# Designing a nanobody against shikimate kinase

The target is shikimate kinase from Candidatus Lambdaproteobacteria.

Target sequence: MNVVLVGFMASGKSSVGKRVARRLGYSFLDTDHFIEAELGCTISEIFAIQGEPYFRMLETRLLQNLPRLENHVIATGGGIVTTPGNMELLKRIGVVVFLNAEREDIISRLERDTRRPMVQGGDLRERVTTLLDKRLPLYREADVIVNTAGCSVNQTASEVLRQVARRLPELPLHATSRGARTRRGTRTDAAAPAESP

Starting nanobody, numbered sequentially: QVQLVESGGGLVQPGGSLRLSCAASGFTLSDRVNSWVRQAPGEGFEWVSSINIGGRTYDGDSAKGRFTTSRDDAKNTLYLQMSNLQPEDTGVYYCATNEPRGYYLSEPSWGQGTQVTVSS

Here is the predicted structure of the unmutated complex.
Amino acid sequence: MNVVLVGFMASGKSSVGKRVARRLGYSFLDTDHFIEAELGCTISEIFAIQGEPYFRMLETRLLQNLPRLENHVIATGGGIVTTPGNMELLKRIGVVVFLNAEREDIISRLERDTRRPMVQGGDLRERVTTLLDKRLPLYREADVIVNTAGCSVNQTASEVLRQVARRLPELPLHATSRGARTRRGTRTDAAAPAESP
Amino acid sequence: QVQLVESGGGLVQPGGSLRLSCAASGFTLSDRVNSWVRQAPGEGFEWVSSINIGGRTYDGDSAKGRFTTSRDDAKNTLYLQMSNLQPEDTGVYYCATNEPRGYYLSEPSWGQGTQVTVSS
């Protein structure tokens, strides 16, 4: 069985996903990094050279090969759900969990991320709001929704484990019965990875 | 407002040719990456080709050797010249483009599509 994380860019899919994978003894895969490694270039370069429709095709091709994986936590790009049919593919791969981050948290993380020059400037809030509102109905088709507001990465990972425990028959019970809980935790390892929008 | 309007589709016999056009308004095509995408009945989207800001073209496997993508900057129009069409090329053909500054925080703008039918 696999756990699949979906959600907007900067929603914590990689950070939470790595924590969930460690606690389950599962392997971790990031679809964006896999595509980058396979092509030998960044997603930014793919978008600038061949365009977004080409990249979305690569995402779907990858998803068609992933159902053979076992015991993985898979973090996906923020736009993977926008392609018709991809949510169905994701559900065949594993339990799909939407990490529902607050818009203000997403904006705050993107403002601090200097590795993405396209997110700099005064229209960031408007762009995030417009795009998130369009995608939210698609994310909500996931099997499980986990709200991240007020939660540390560890608390979010514990909630993911709790929610998926009912769906994963071999899930270790001790991985789900304990969680670090803080009301306002500082994310010390929440580096924003290179993610597709 | 960004608008894309495809035209030039129709019914052709196998081995035939068509030229698709995509007229753009509200923005300049040459400031963006422009793409042709198609959808066969009951199938997902397939990337056909792209042309970048510098005018260099990139073709998908289905297009190599048969289709030529070009752009007329004076007319602000994207073209797809298709030759040696086969029944499997049947579908709705769309042009798409992204806002230059918003590649990471935007979605492509799409036209309404033009139907291409290849049948004997």
């Amino acid at each position: 069985m696999n756990v699949v994380l979906v959600g907007f860019m900067a929603s914590g899919k990689s950070s939470v996903g790595k924590r969930v994978a460690r606690r389950l003894g599962y392997s971790f895969l990031d679809t964006d990094h896999f595509i980058e490694a396979e092509l030998g270039c960044t997603i930014s370069e793919i978008f600038a050279i061949q365009g977004e429709p080409y990249f979305r095709m690569l995402e779907t091709r990858l998803l068609q090969n992933l159902p053979r994986l076992e015991n993985h936590v898979i973090a996906t790009g923020g736009g993977i759900v926008t392609t018709p049919g991809n949510m169905e593919l994701l559900k065949r791969i594993g339990v799909v969990v939407f990490l529902n981050a607050e818009r203000e948290d997403i904006i705050s993380r993107l403002e601090r991320d200097t590795r993405r020059p396209m997110v700099q400037g005064g229209d960031l809030r408007e762009r995030v709001t417009t795009l998130l509102d369009k995608r939210l109905p698609l994310y909500r088709e996931a099997d499980v929704i986990v709200n991240t507001a007020g939660c540390s990465v560890n608390q979010t990972a514990s909630e993911v484990l709790r929610q998926v425990a009912r769906r994963l028959p071999e899930l270790p019970l001790h991985a789900t019965s304990r969680g670090a809980r803080t009301r306002r935790g500082t994310r010390t390892d929440a580096a924003a990875p290179a993610e597709s929008p | 407002q960004v608008q894309l309007v495809e035209s030039g589709g129709g019914l052709v016999q196998p081995g035939g040719s068509l030229r698709l056009s995509c007229a753009a308004s509200g923005f300049t095509l040459s400031d963006r990456v422009n793409s042709w995408v198609r959808q066969a009945p009951g199938e997902g989207f397939e990337w056909v080709s792209s042309i970048n800001i510098g005018g260099r073209t990139y073709d998908g496997d289905s297009a190599k050797g048969r289709f030529t993508t070009s752009r007329d900057d004076a007319k602000n129009t994207l073209y797809l010249q298709m030759s040696n069409l086969q029944p499997e090329d049947t579908g709705v053909y769309y042009c798409a483009t992204n806002e230059p500054r918003g590649y990471y925080l935007s979605e492509p703008s799409w036209g309404q599509g033009t139907q291409v039918t290849v049948s004997s």

All structures and changes in binding here come from computation, not measurement.

## Beside the target's Ala48 and Glu52

The binder's Val33, in CDR1, rests against the target's Ala48. Is V33L a good idea for binding? The prediction says no: affinity drops sharply from that of the starting design, our template. The mutant has no reliable pose, perhaps because leucine reaches too far for a close fit.

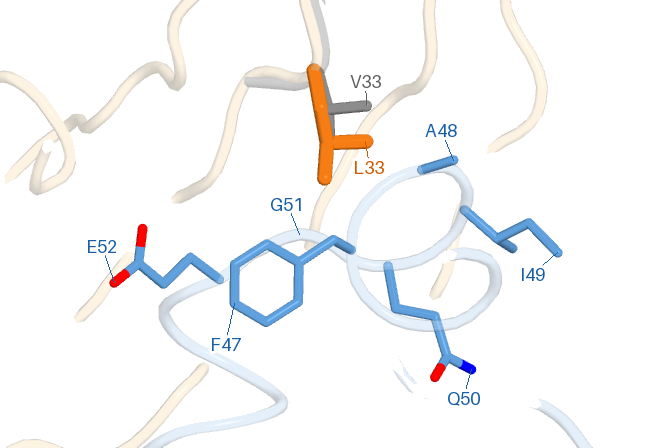
V33L overlaid on the template's pose near the target's Ala48, with the old side chain gray, the new one orange and target residues blue. The close-ups each come from a single predicted structure, whose polar contacts are dashed; the text goes by what most predictions agree on, which may be fewer bonds.

Asn98, in CDR3, hydrogen-bonds to the target's Glu52. What impact does N98H have? Predicted binding strength decreases, and the mutant's placement is uncertain. Histidine can also donate a hydrogen bond, but its ring may not fit where the amide does.

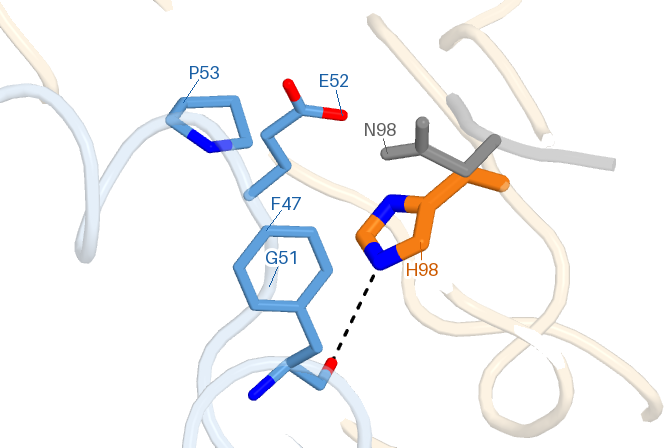
N98H with the target's Phe47, Gly51, Glu52 and Pro53.

Pro108, also in CDR3, lies against the target's Glu52. What consequence does P108A have? Modelled binding becomes much stronger, and this mutant becomes the template. Ala108 keeps the packing and adds a backbone hydrogen bond to Glu52, plausibly because alanine has the backbone NH that proline lacks. The binder's Asn98 now packs against Glu52 too, while its Leu105 loses touch with the target's Val119.

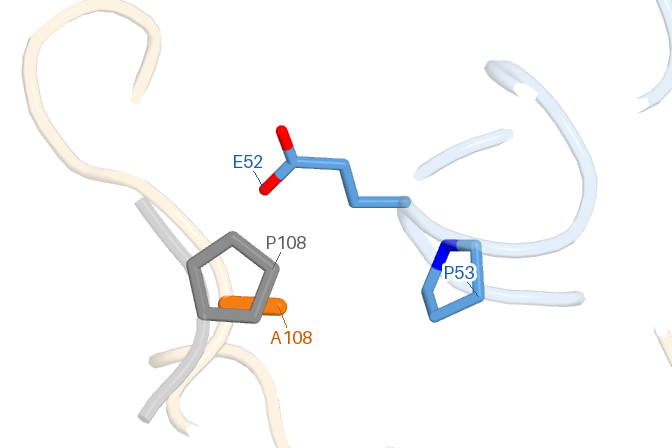
P108A with the target's Glu52 and Pro53.

## CDR2 and the middle of CDR3

Ser50, in CDR2, packs against the target's Gln50 and hydrogen-bonds to its backbone. What does S50A do to binding? It greatly weakens predicted binding, leaving no dependable pose. Alanine is essentially serine without the hydroxyl, so the missing hydrogen bond is the likely cause.

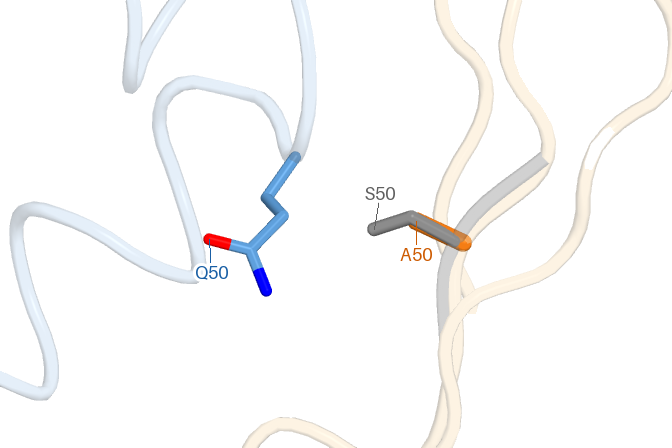
S50A overlaid on the template's pose beside the target's Gln50.

Gly102, in CDR3, makes no steady contact with the target. Is G102K a good idea or a bad one? A bad one by prediction, as affinity falls steeply and no clear pose emerges. Lysine's positive charge may be unwelcome near the target's Arg127.

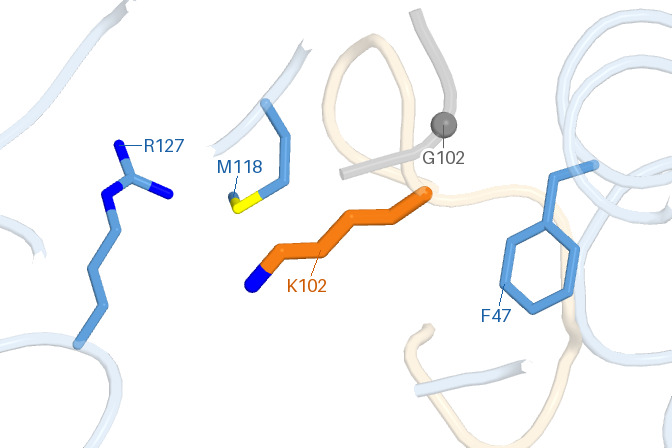
G102K overlaid on the template's pose near the target's Phe47, Met118 and Arg127.

Tyr58, in CDR2, leans on the target's Ile49 and Gln50. How does Y58M affect binding strength? Computed strength decreases greatly. The mutant cannot be placed with confidence, so contacts offer no explanation, though a flexible methionine may settle poorly on this surface.

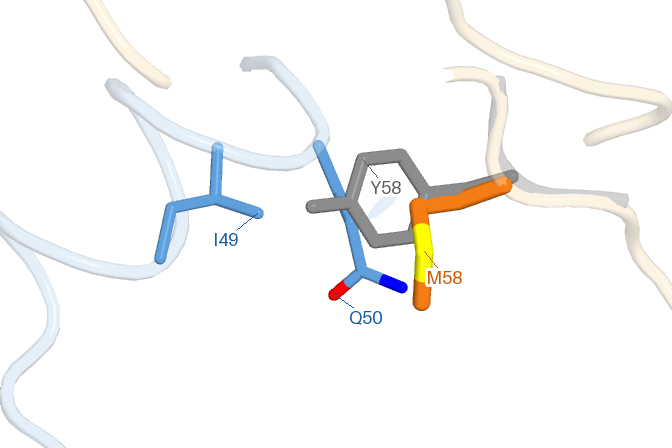
Y58M overlaid on the template's pose beside the target's Ile49 and Gln50.

## CDR3 near the target's Arg127 and Met9

The binder's Glu107 packs against Leu131 and Lys134 on a target helix and forms salt bridges with Lys134 and Arg135. What follows from E107I? Binding is expected to become much weaker. Ile107 touches the target's Arg127 and Leu131 but cannot pair with charges, which probably explains much of the loss. The binder's Ala108 also loses its hold on the target's Glu52, and its Arg101 comes close to the like-charged Arg127.

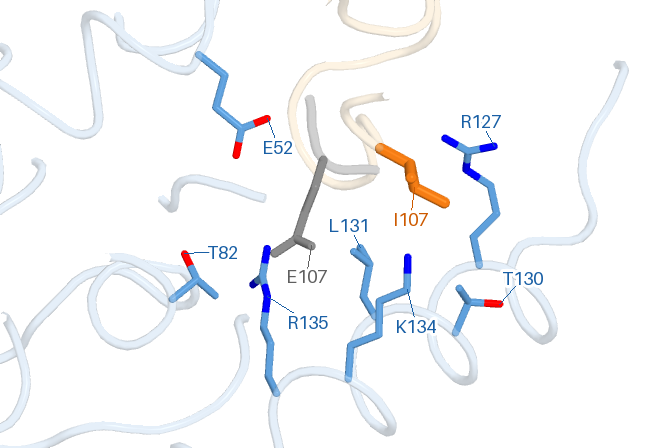
E107I with the target's Arg127, Leu131, Lys134 and Arg135.

The binder's Leu105 touches the target's Met9 and Arg127. What does L105I do? Nothing notable: predicted binding holds steady, so the template keeps leucine. Ile105 retains those partners, reaches the target's Leu124 and Val128, and makes a backbone hydrogen bond to Arg127. The binder's Tyr104 picks up the target's Pro117, while its Glu107 stops packing against Lys134. Either hydrophobic isomer seems to suit this site, and extra contacts need not mean a gain.

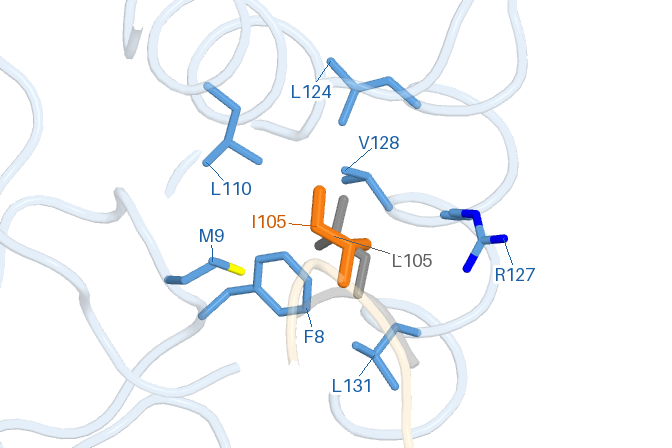
L105I with the target's Met9, Leu124, Arg127 and Val128.

The binder's Tyr104 lies against the target's Met9, Arg116, Met118 and Pro197. Would Y104R be a good idea? Not according to the prediction, where affinity plunges and the pose becomes uncertain. Methionine and proline offer nonpolar surfaces that probably suit an aromatic ring better than a charged group, especially beside the target's Arg116.

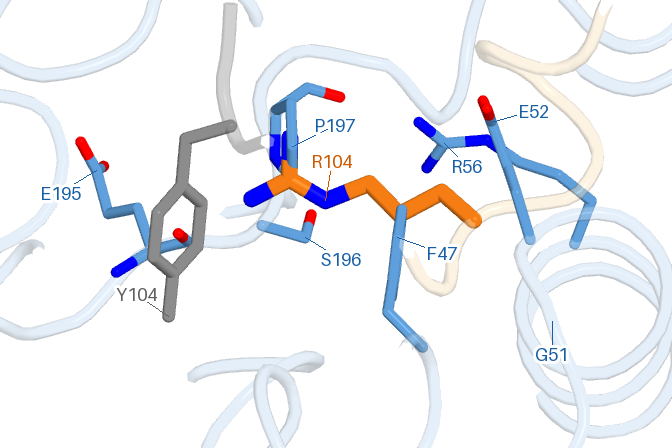
Y104R overlaid on the template's pose near the target's Phe47, Glu52, Arg56 and Pro197.

## The target's Gln50 region and Pro117 loop

Back in CDR2, Ser50 still packs against the target's Gln50 and bonds to its backbone. What is the impact of S50E? Predicted binding strength decreases sharply, with no trustworthy pose. Glutamate is longer and, when charged, cannot donate a hydrogen bond to a backbone carbonyl. As with alanine, losing the hydroxyl probably matters.

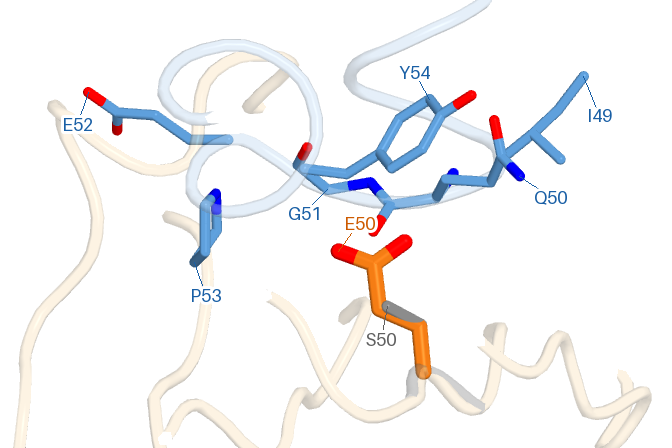
S50E overlaid on the template's pose near the target's Ile49, Gln50 and Tyr54.

The binder's Gly102 still has no regular partner on the target. What consequence does G102Y have? Modelled binding becomes stronger, and the template now carries Tyr102 along with Ala108. The tyrosine packs against the target's Pro117, Met118 and Val119 and hydrogen-bonds to the Met118 backbone. This nonpolar loop seems to welcome a neutral ring, so lysine's trouble is unlikely to be bulk alone.

Other contacts shift too. The binder's Asn98 trades its hydrogen bond to the target's Glu52 for one to the Phe47 backbone and packs against Gly51. The binder's Pro100 meets the target's Ala48, and its Tyr104 leaves the target's Met118.

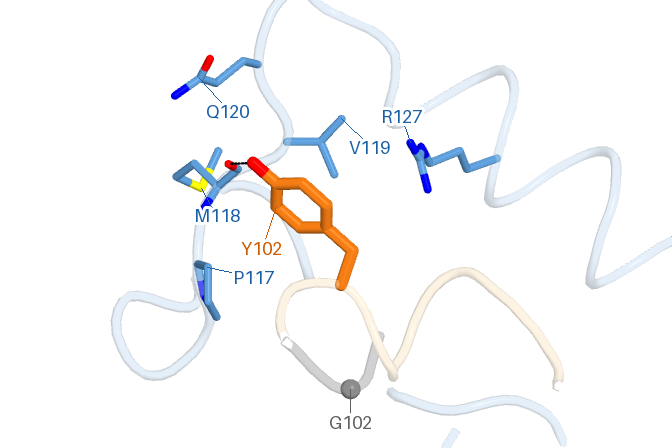
G102Y, with the old binder overlaid on the new pose, beside the target's Pro117, Met118 and Val119.

Ser35, in CDR1, touches the target's Pro53. What does S35R do to binding? It weakens computed binding severely, and the mutant finds no convincing pose. There is probably too little room beside the proline for a long, charged side chain.

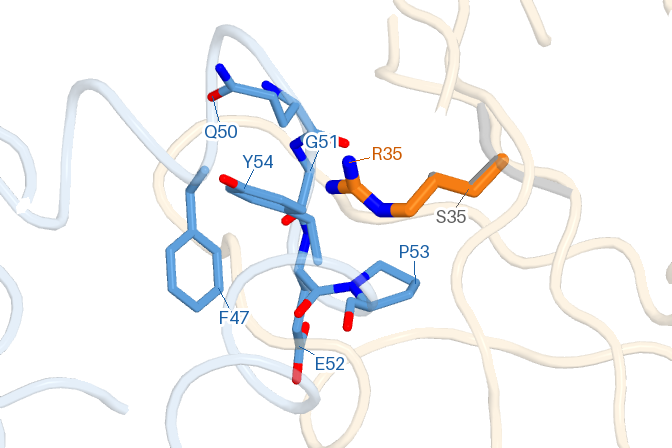
S35R overlaid on the template's pose near the target's Gly51, Glu52 and Pro53.

Arg101, in CDR3, packs against the target's Pro117. Is R101L a good move or a bad one? A bad one in the prediction, with a steep drop in affinity. Leu101 only grazes Pro117. Arginine's longer reach may help, although that small change in contact does not explain so large a loss.

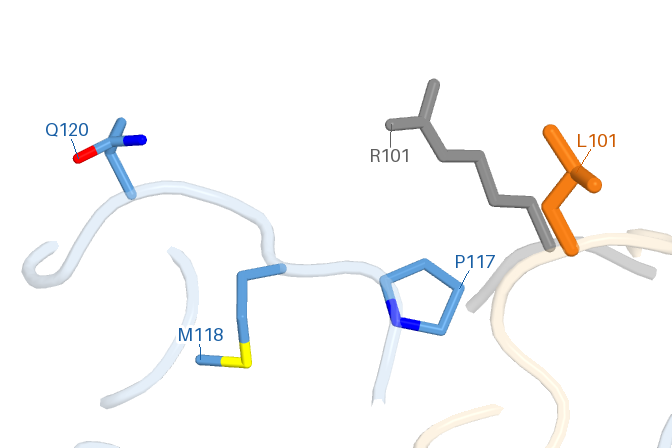
R101L with the target's Pro117, Met118 and Gln120.

## Along the target's Ala48 to Gln50

With Tyr102 in the template, the binder's Ser50 keeps its packing and hydrogen bond with the target's Gln50. What effect does S50E have in this setting? Predicted binding strength again decreases greatly, and the pose is unresolved. The gain in CDR3 apparently cannot make up for losing the small hydroxyl side chain.

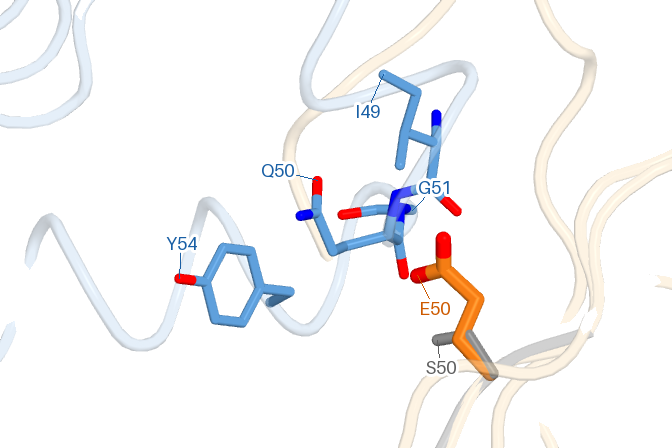
S50E overlaid on the template's pose near the target's Gln50, Gly51 and Tyr54.

Pro100, in CDR3, rests on the target's Ala48. What comes of P100G? Binding is expected to become far weaker, and no firm pose is found. Glycine removes the ring that does the packing and frees the backbone, which may let CDR3 lose its shape.

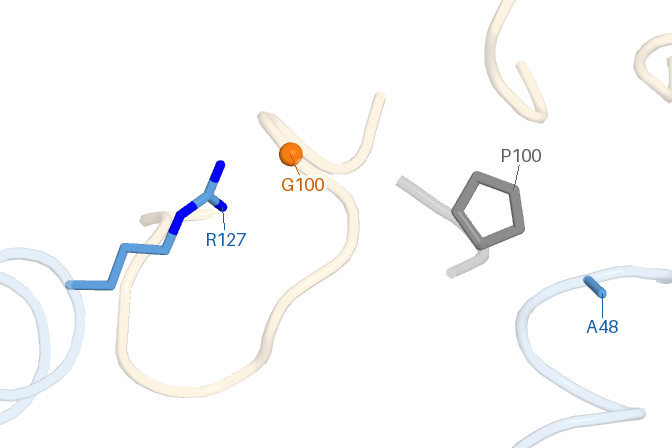
P100G overlaid on the template's pose near the target's Ala48 and Arg127.

In the current template, Tyr58 of CDR2 touches only the target's Ile49. What does Y58T do to binding? It strengthens predicted binding, and the substitution is kept. Thr58 packs against the target's Gln50 instead, while the binder's framework residue Phe45 loses contact with the target's Pro84. A short polar side chain may suit this spot better than tyrosine or methionine, though methionine was tried on an earlier template and the contacts alone do not explain the gain.

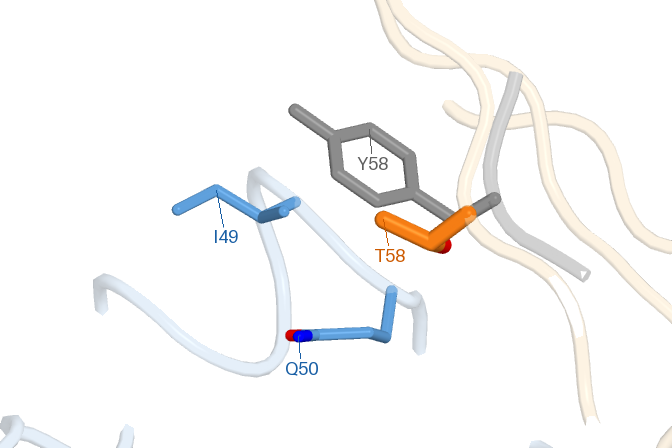
Y58T with the target's Ile49 and Gln50.

## The whole interface

The best design carries P108A, G102Y and Y58T. It is predicted to bind far better than the starting nanobody, with a confidently modelled interface.

Final sequence: QVQLVESGGGLVQPGGSLRLSCAASGFTLSDRVNSWVRQAPGEGFEWVSSINIGGRTTDGDSAKGRFTTSRDDAKNTLYLQMSNLQPEDTGVYYCATNEPRYYYLSEASWGQGTQVTVSS

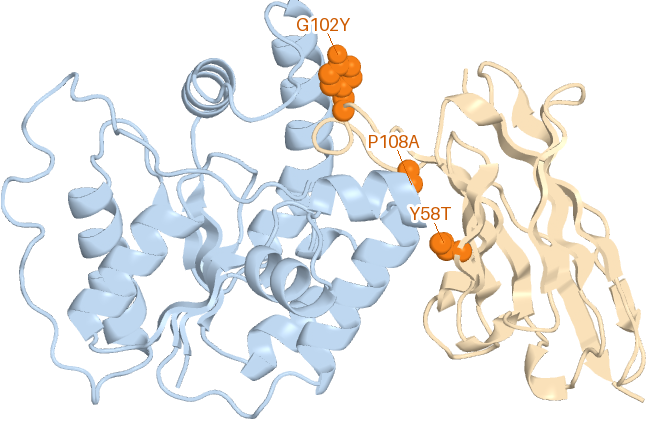
The whole final complex, with the target pale blue, the binder pale orange and side chains that differ from the start as orange spheres.

Against the target's stretch from Phe47 to Pro53, the predictions favor compact binder side chains and well-placed hydrogen bonds. These are Val33 and Pro100 on Ala48, Ser35 on Pro53, Ser50 and Thr58 on Gln50, and Asn98 and Ala108 on Glu52. Ser50 appears to need its hydroxyl, and position 108 a free backbone NH. The binder's framework residues Val37, Trp47 and Trp110 also pack here, but are untested.

Against the target's Met9 and its loop from Arg116 to Val119, the predictions favor aromatic rings at binder positions 102 and 104, with arginine kept at 101. Along the target's Arg127 helix, they favor leucine or isoleucine at binder position 105 and an acid at 107 to pair with Arg135. The binder's untested Glu99 similarly pairs with Arg127.

In the binder, the predictions argue against larger side chains at 33, 35, 50 and 98, methionine at 58, positive charges at 102 and 104, and giving up the proline at 100 or the negative charge at 107.